Biochemist: The target is a JAB domain-containing protein from Synechococcus, possibly just one domain of it, and we start from a 63-residue helical minibinder.

Target: MPVVLWISRQSLAVLERSLAVAWPEEGCALLLGGRQGRILHLQRIWPCRNVWRPNWPEMHQPRNPQGETEDLNLDDPHSRSDRFVVDPLELIAAQKYCRNQGTLLLGVAHSHPRGAPQPSAMDQRHAWPESLVWISAIAGPRSQLTERDRGAWWVGGSGRLQPVGIDILQTV

Starting binder: MSSSYLNEYLEFLEEAYDILKDKYGFSDDKIIEILVYIQIKYISSPKNFDEVLEEIEEYIKKL

The two are predicted to dock like this:
Amino acid sequence: MPVVLWISRQSLAVLERSLAVAWPEEGCALLLGGRQGRILHLQRIWPCRNVWRPNWPEMHQPRNPQGETEDLNLDDPHSRSDRFVVDPLELIAAQKYCRNQGTLLLGVAHSHPRGAPQPSAMDQRHAWPESLVWISAIAGPRSQLTERDRGAWWVGGSGRLQPVGIDILQTV
Amino acid sequence: MSSSYLNEYLEFLEEAYDILKDKYGFSDDKIIEILVYIQIKYISSPKNFDEVLEEIEEYIKKL
């Protein structure tokens, strides 16, 4: 199980700027790189569209446990400000890039425009097993972020999230 | 290297895209709709992806 993620200062800036572009919606990006033992090395940020839409089924328990999927409308209490779905064409493109480069799709990053940089119950239910989750709390398009505003986790084979340390490397 | 769930899912997405584009002639926007529907239903659940392909055809009948 990975315990630490290495990321350059430059990649960190690209990542969090890319996530901030979506504000006040949740931004998302794919994290590409390599793995050596228990160390993940982030090498490329792949910004993505958040394509969540209100008329799709919820990714958690149904709102009406006895009925059909609820008929969503313009007054849906959820939006892309508290939900995200990575554009599946971005996933396909990133995987092709990884095959060409000999790298891996490590996981997914997203932002919380309101709330803590912690996985919600929804984030935990929808995380891919054996992947990295990154969350940045971004309260505005020009937010200056510190260590308290971000976190990373590894999703185990059982779906359980474990914290991953973030080591910010200097460029040589 | 061992196949992870993520790798299997990504291979499925690529195959599904090719089928939807080549067999059904859908636009990329329509393909996104279909694949997101599948992703929402199956993202954290173990699934046989052959069964998921059948689910795609049932979803298409509702379009």

Where does it sit?

Structural biologist: Across a target helix bearing P88, L89, L91, I92 and Q95, the strand residue L105, and loops carrying W56 and W128. Every structure here, and every gain, loss or tie, is computed rather than measured. Each candidate mutates the template, the best binder so far.

Biochemist: Take S4N+L6R+I32P. Binder S4 grazes target E130, L6 touches L105 and W128, and I32 touches P88 and L89. Does this candidate retain less predicted affinity?

Structural biologist: Yes, far less, and no reliable pose emerges. A charge among hydrophobic residues and a proline within helix 2 are both plausible causes.

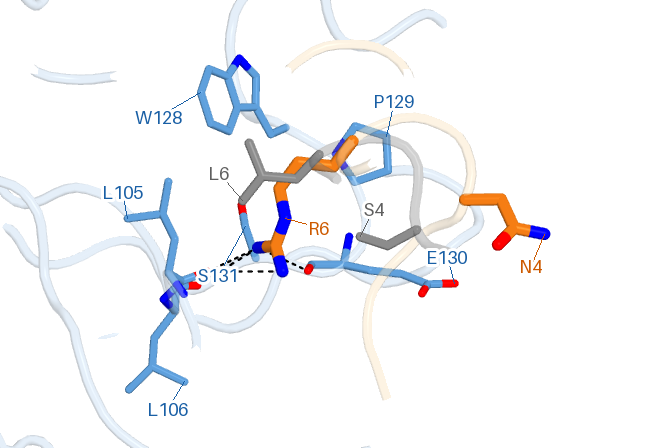
L6R and S4N near target L105, W128 and E130, with old side chains gray, new ones orange and target residues blue. Throughout, dashed lines are the polar contacts of just the one model drawn; the text counts only contacts that most of the models share.

Biochemist: In Y17W+L35W, the tyrosine lies against target L89 and I92, the leucine against P88. Keep it or drop it?

Structural biologist: Drop it; predicted binding suffers greatly. The model cannot place it confidently, perhaps because the tryptophans are too bulky.

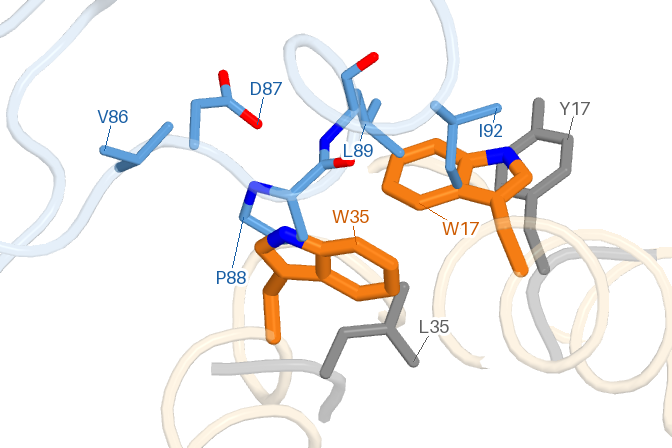
Y17W and L35W laid onto the template's pose, near target P88, L89 and I92.

Biochemist: D28E+L35Y changes the residues touching target L89 and P88, respectively. How is the favourability of binding affected?

Structural biologist: The estimate falls sharply. Both contacts survive, but the binder shifts and loses others with target L91, I92 and L105. Position 35 may lack room for a ring.

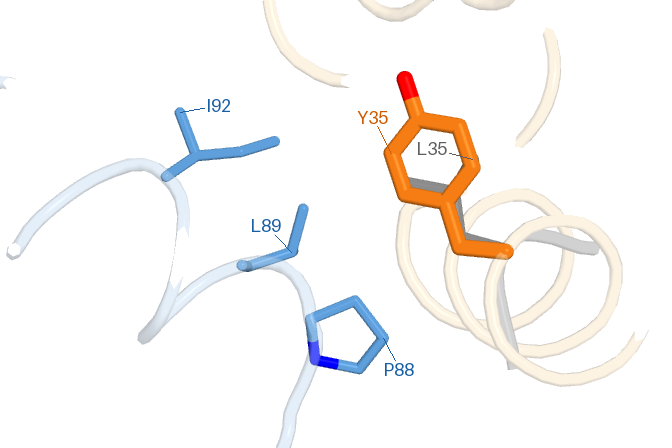
L35Y beside target P88, L89 and I92.

Biochemist: Rate E14Q+D28E for affinity. Binder E14 touches target K96 and forms a salt bridge with R99; D28 touches L89.

Structural biologist: Negative, by prediction. E28 keeps its contact, while Q14 hydrogen-bonds to target K96 but lacks the salt bridge. That basic patch probably prefers an acid.

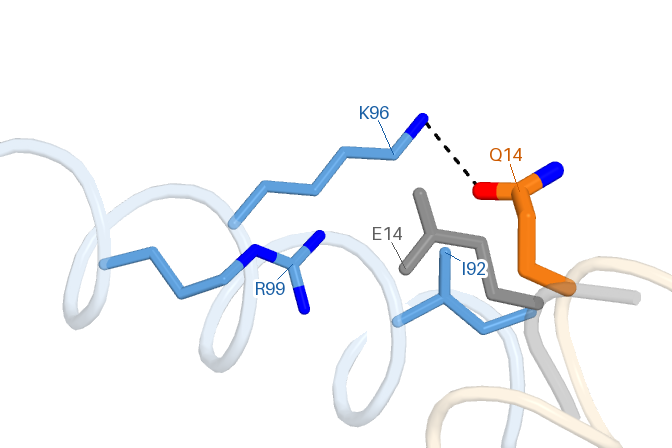
E14Q beside target I92, K96 and R99.

Biochemist: With S4N+Q39A, the serine only brushes target E130, and the glutamine V85, V86 and W128. Is less affinity expected?

Structural biologist: Yes, less. Neither replacement makes steady contact, and the pose moves, parting binder I40 from target W56 and binder I43 from H126. Light contacts may still help seat the binder.

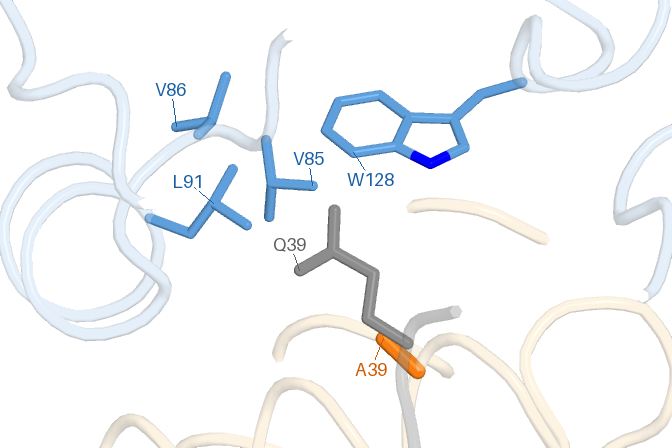
Q39A near target V85, V86 and W128.

Biochemist: Would you keep N7H+I32K? Binder N7 skims target Q95, and I32 rests on P88 and L89.

Structural biologist: Either way; modelled binding hardly shifts, so the template stays. H7 still skims target Q95. K32 keeps the packing and pairs with target D87, but repulsion from nearby R49 may cancel that gain.

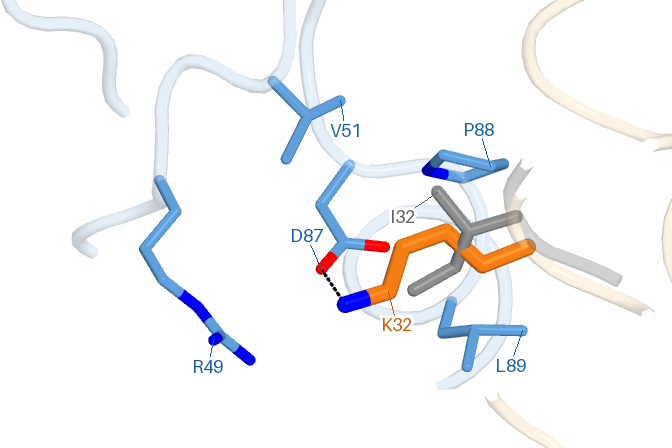
I32K among target R49, D87, P88 and L89.

Biochemist: In L6F+I43G, the leucine meets target L105 and W128, the isoleucine H126 and W128. What happens to the favourability of binding?

Structural biologist: It goes up in the prediction, making this the template. F6 adds target S131 and a backbone hydrogen bond with P129. G43 makes little contact, but binder Y5 gains a hydrogen bond to target E130, and binder S44 reaches H126. The ring may fill its pocket better, though glycine could also help the loop settle.

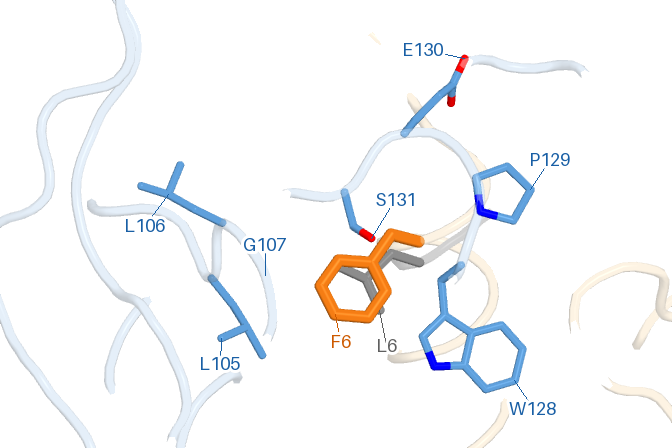
L6F among target L105, W128, P129 and S131.

Biochemist: Rate S3R+Q39W+S44I. Binder S3 grazes target E130, Q39 now lies on W128, and S44 hydrogen-bonds to R125's backbone and touches H126.

Structural biologist: Strongly negative, as computed. R3 still only grazes, W39 turns to target R63 and V85, and I44 loses the hydrogen bonds. Binder F6 also loses its bond to target P129. Bulk replacing small polar anchors probably hurts.

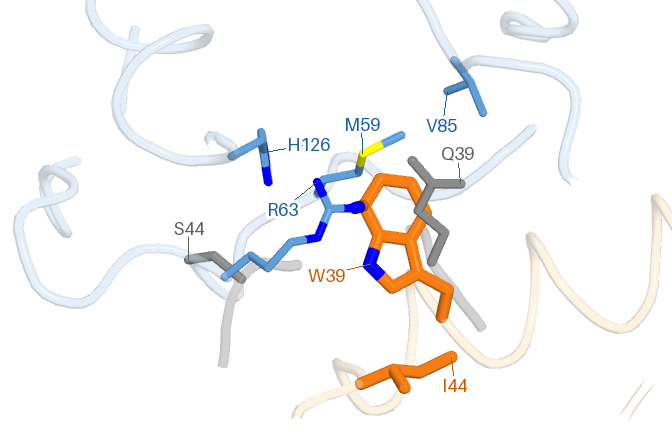
Q39W and S44I near target R63, V85 and H126, with the old binder laid onto the new pose.

Biochemist: Consider Y9A+L13I+Y59R. Binder Y9 touches target W128, L13 touches P88, L91 and I92, and Y59 hydrogen-bonds to H60's backbone. Does predicted affinity fall?

Structural biologist: Yes. A9 loses its contact, I13 trades target P88 and L91 for W128, and R59 bonds to M59's backbone instead. Thinner hydrophobic packing is a likely cost.

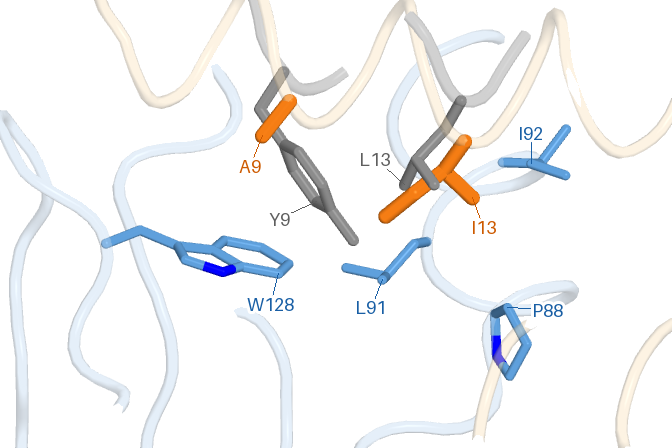
L13I and Y9A near target P88, L91, I92 and W128.

Biochemist: Keep or drop Y9I+I32L? The old residues touch target W128, and P88 and L89, respectively.

Structural biologist: Drop it; modelled binding suffers. L32 swaps target L89 for W56, while both I9 and binder Y5 come away from target W128. New bonds to target V86 and W128 apparently don't compensate.

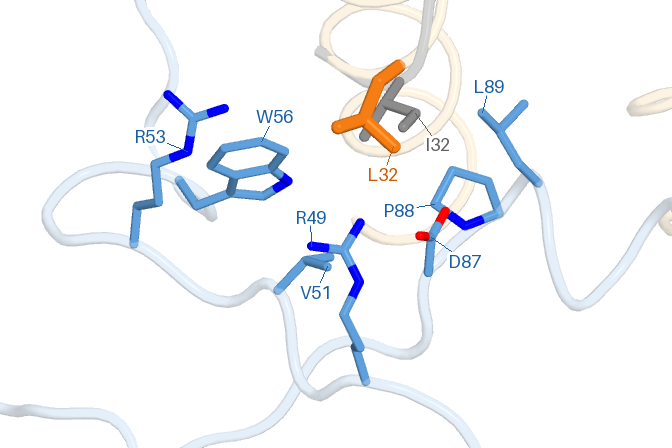
I32L near target W56, P88 and L89.

Biochemist: In L10T+Y59L, the leucine contacts target L91, Q95 and L105, and the tyrosine bonds to H60. How does favourability respond?

Structural biologist: The estimate goes down. L59 finds target W56, but T10 keeps only Q95, and the bonds to target P129 and E130 vanish. Threonine is probably too polar here.

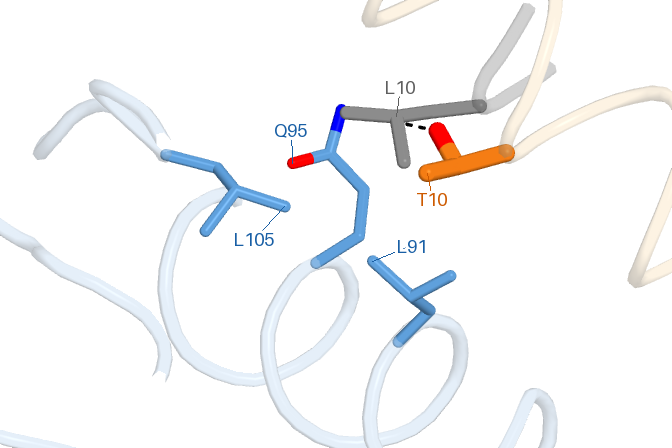
L10T beside target L91, Q95 and L105.

Biochemist: Rate S4Y+Y9K+L35Y, whose original residues touch target E130, W128 and P88, in that order.

Structural biologist: Very negative, in the model. K9 and Y35 keep their partners, but Y4 disengages, and the shifted binder loses its bonds to target P129 and E130. Crowding at 35 is again a suspect, though never tested alone.

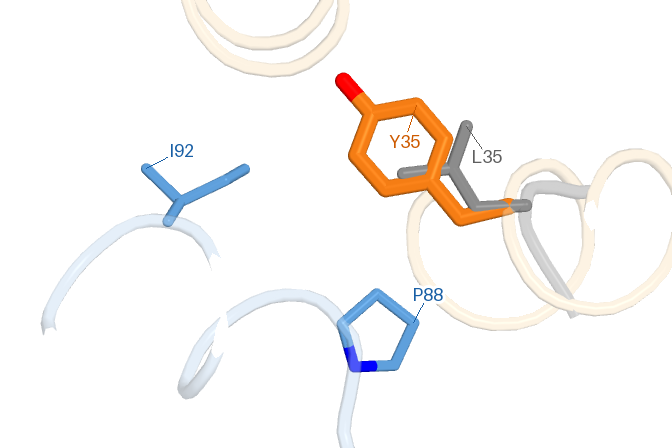
L35Y beside target P88 and I92.

Biochemist: Now F6L+E33V+I40V. Binder F6 contacts target L105, W128, P129 and S131, E33 touches W56, and I40 grazes H126. Is less affinity predicted?

Structural biologist: Yes. The valines keep those contacts, but L6 loses target S131 and the P129 bond, and binder Y5 loses its bond to target E130. The ring may support that hydrogen bonding.

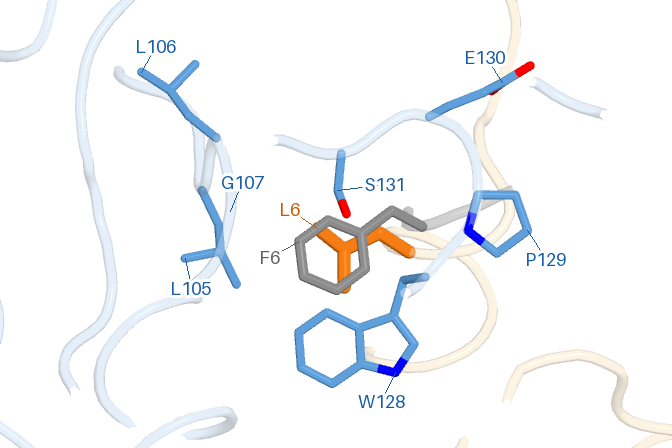
F6L among target L105, W128, P129 and S131.

Biochemist: Would you keep F6L+L10I+V36T? Besides F6's contacts, binder L10 touches target L91, Q95 and L105, and V36 touches V85 and P88.

Structural biologist: Either way; predicted binding is about level, and the template stands. L6 loses the same contacts, I10 trades target L105 for I92, and T36 trades P88 for V51. A new hydrogen bond to target Q95 and salt bridge with K96 may offset the losses.

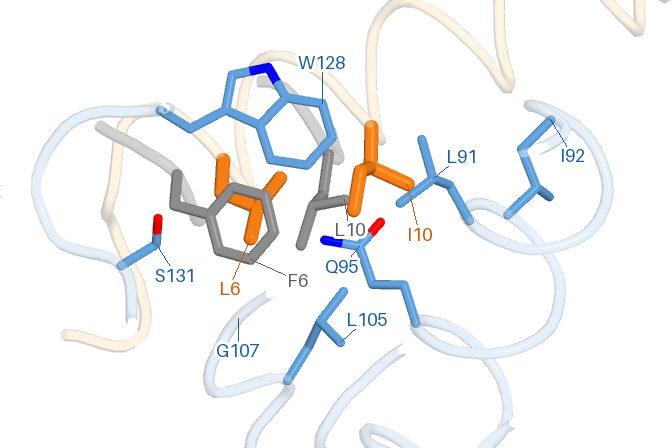
F6L and L10I near target L91, I92, Q95, L105 and W128.

Biochemist: Y9L+D28F+Y37N replaces residues resting on target W128, L89 and M59, respectively. What becomes of favourability?

Structural biologist: The computed value drops steeply. L9 and F28 keep their partners, and N37 moves to target P57. Bonds to target P129 and R125 disappear, as does binder L13's contact with target L91, but the contacts don't single out a mutation.

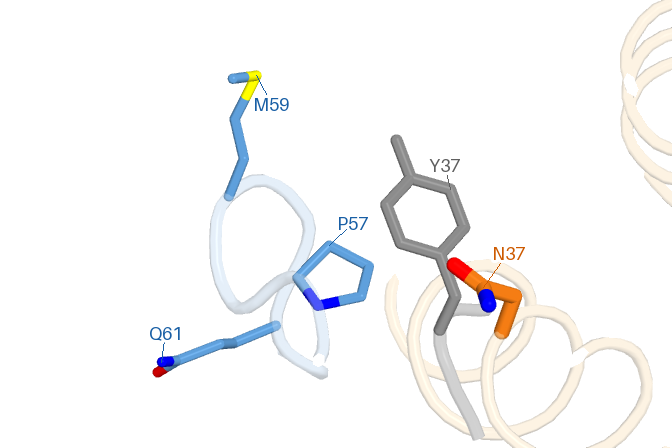
Y37N near target P57, M59 and Q61.

Biochemist: Rate I40N+K41E+S44V. Binder I40 grazes target H126, K41 has no steady partner, and S44 holds R125 and H126.

Structural biologist: Negative, the model says. The pose shifts, N40 engages the target loop from P57 to H60, E41 brushes it, and V44 lets go. Losing serine's hydroxyl plausibly outweighs the new contacts.

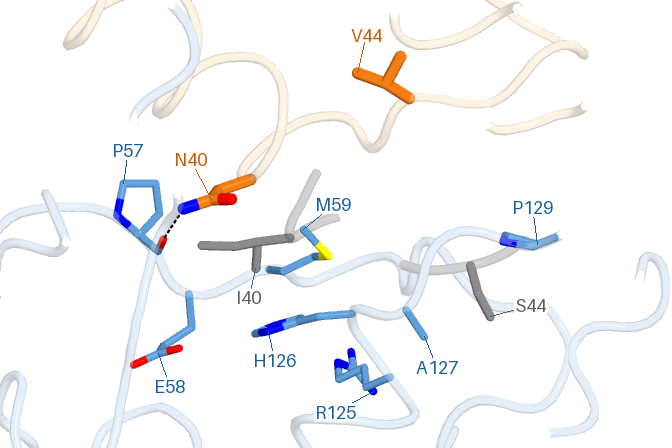
I40N and S44V near target P57, M59, R125 and H126.

Biochemist: With Y9I+L13I, the tyrosine covers target W128, and the leucine P88, L91 and I92. Is less affinity expected?

Structural biologist: Yes, less. I9 touches target W128, but binder Y5 no longer does, and I13 keeps only target I92. These branched side chains may fit the surface less well.

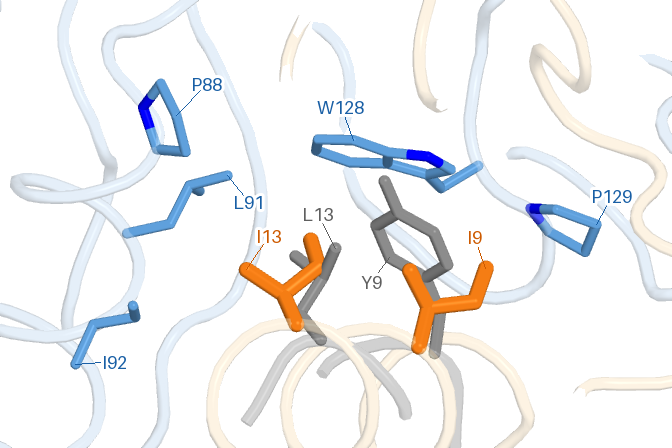
L13I and Y9I near target P88, L91, I92 and W128.

Biochemist: Keep or drop Y9F+L10V+D29E? Binder Y9 touches target W128, L10 touches L91, Q95 and L105, and D29 has no steady contact.

Structural biologist: Keep it; predicted binding improves, and it becomes the template. F9 and V10 hold the same partners, and E29 stays free. Binder F6 gains target L91 and L106, and binder N7 bonds to target Q95, though binder Y5 leaves target W128 and binder L13 leaves L91. A smaller nonpolar residue at 10 may let helix 1 settle closer, but no mutation is isolated.

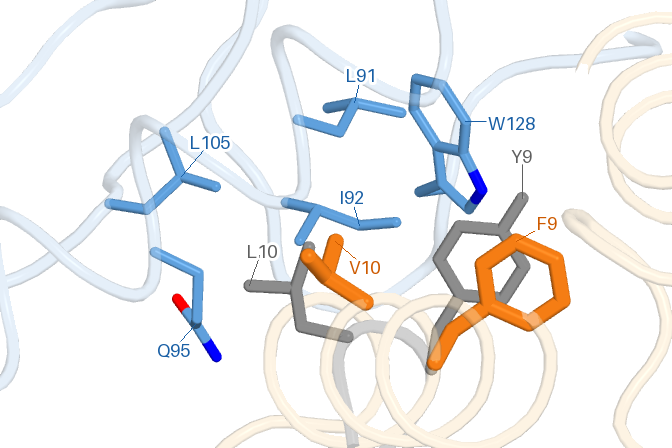
L10V and Y9F near target L91, Q95, L105 and W128.

Biochemist: In S4T+Y5M, the serine touches target E130, and the tyrosine touches P129 and bonds to E130. How is favourability affected?

Structural biologist: It is essentially unaffected in the prediction, so the template stays. Those contacts persist, and M5 adds packing with target E130 and G157. The bond involves backbone, which may explain the tolerance.

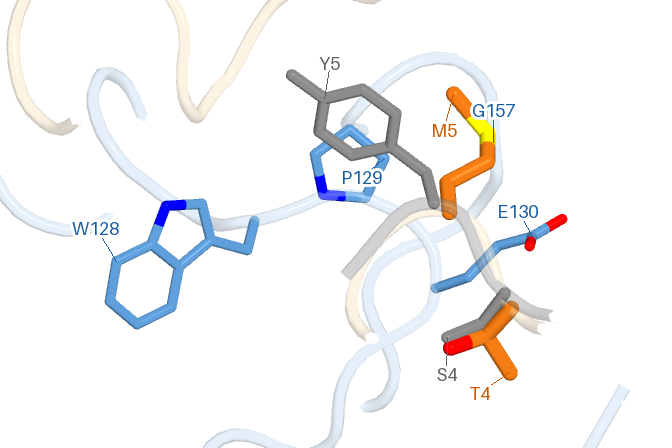
Y5M and S4T near target P129, E130 and G157.

Biochemist: Which design is best overall?

Structural biologist: The one carrying L6F+Y9F+L10V+D29E+I43G. It ranks above the start, with a confidently predicted interface.

Final binder: MSSSYFNEFVEFLEEAYDILKDKYGFSDEKIIEILVYIQIKYGSSPKNFDEVLEEIEEYIKKL

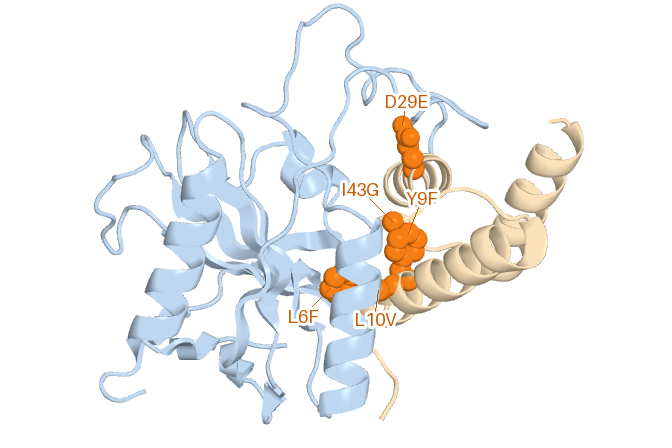
The final complex, target pale blue and binder pale orange, with side chains that differ from the start as orange spheres.

Biochemist: What does this target want from a binder?

Structural biologist: The predictions favor a hydrophobic face with polar anchors, though mutations always come in groups, so each preference is an inference. On binder helix 1, they favor phenylalanine at 6 between target L105 and W128, an aromatic ring at 9 against W128, and a compact nonpolar residue at 10 by L91. Binder L13 and Y17 cover target I92, while an acid at 14 meets target R99.

On helix 2, binder I32, L35 and V36 surround target P88, and binder Q39 hydrogen-bonds to target V86. Beyond it, glycine is acceptable at 43, and serine at 44 holds target R125's backbone. The predictions discourage arginine at 6, proline at 32, large rings at 35, isoleucine at 13, threonine at 10, and losing the ring at 9, the glutamine at 39 or the hydroxyl at 44.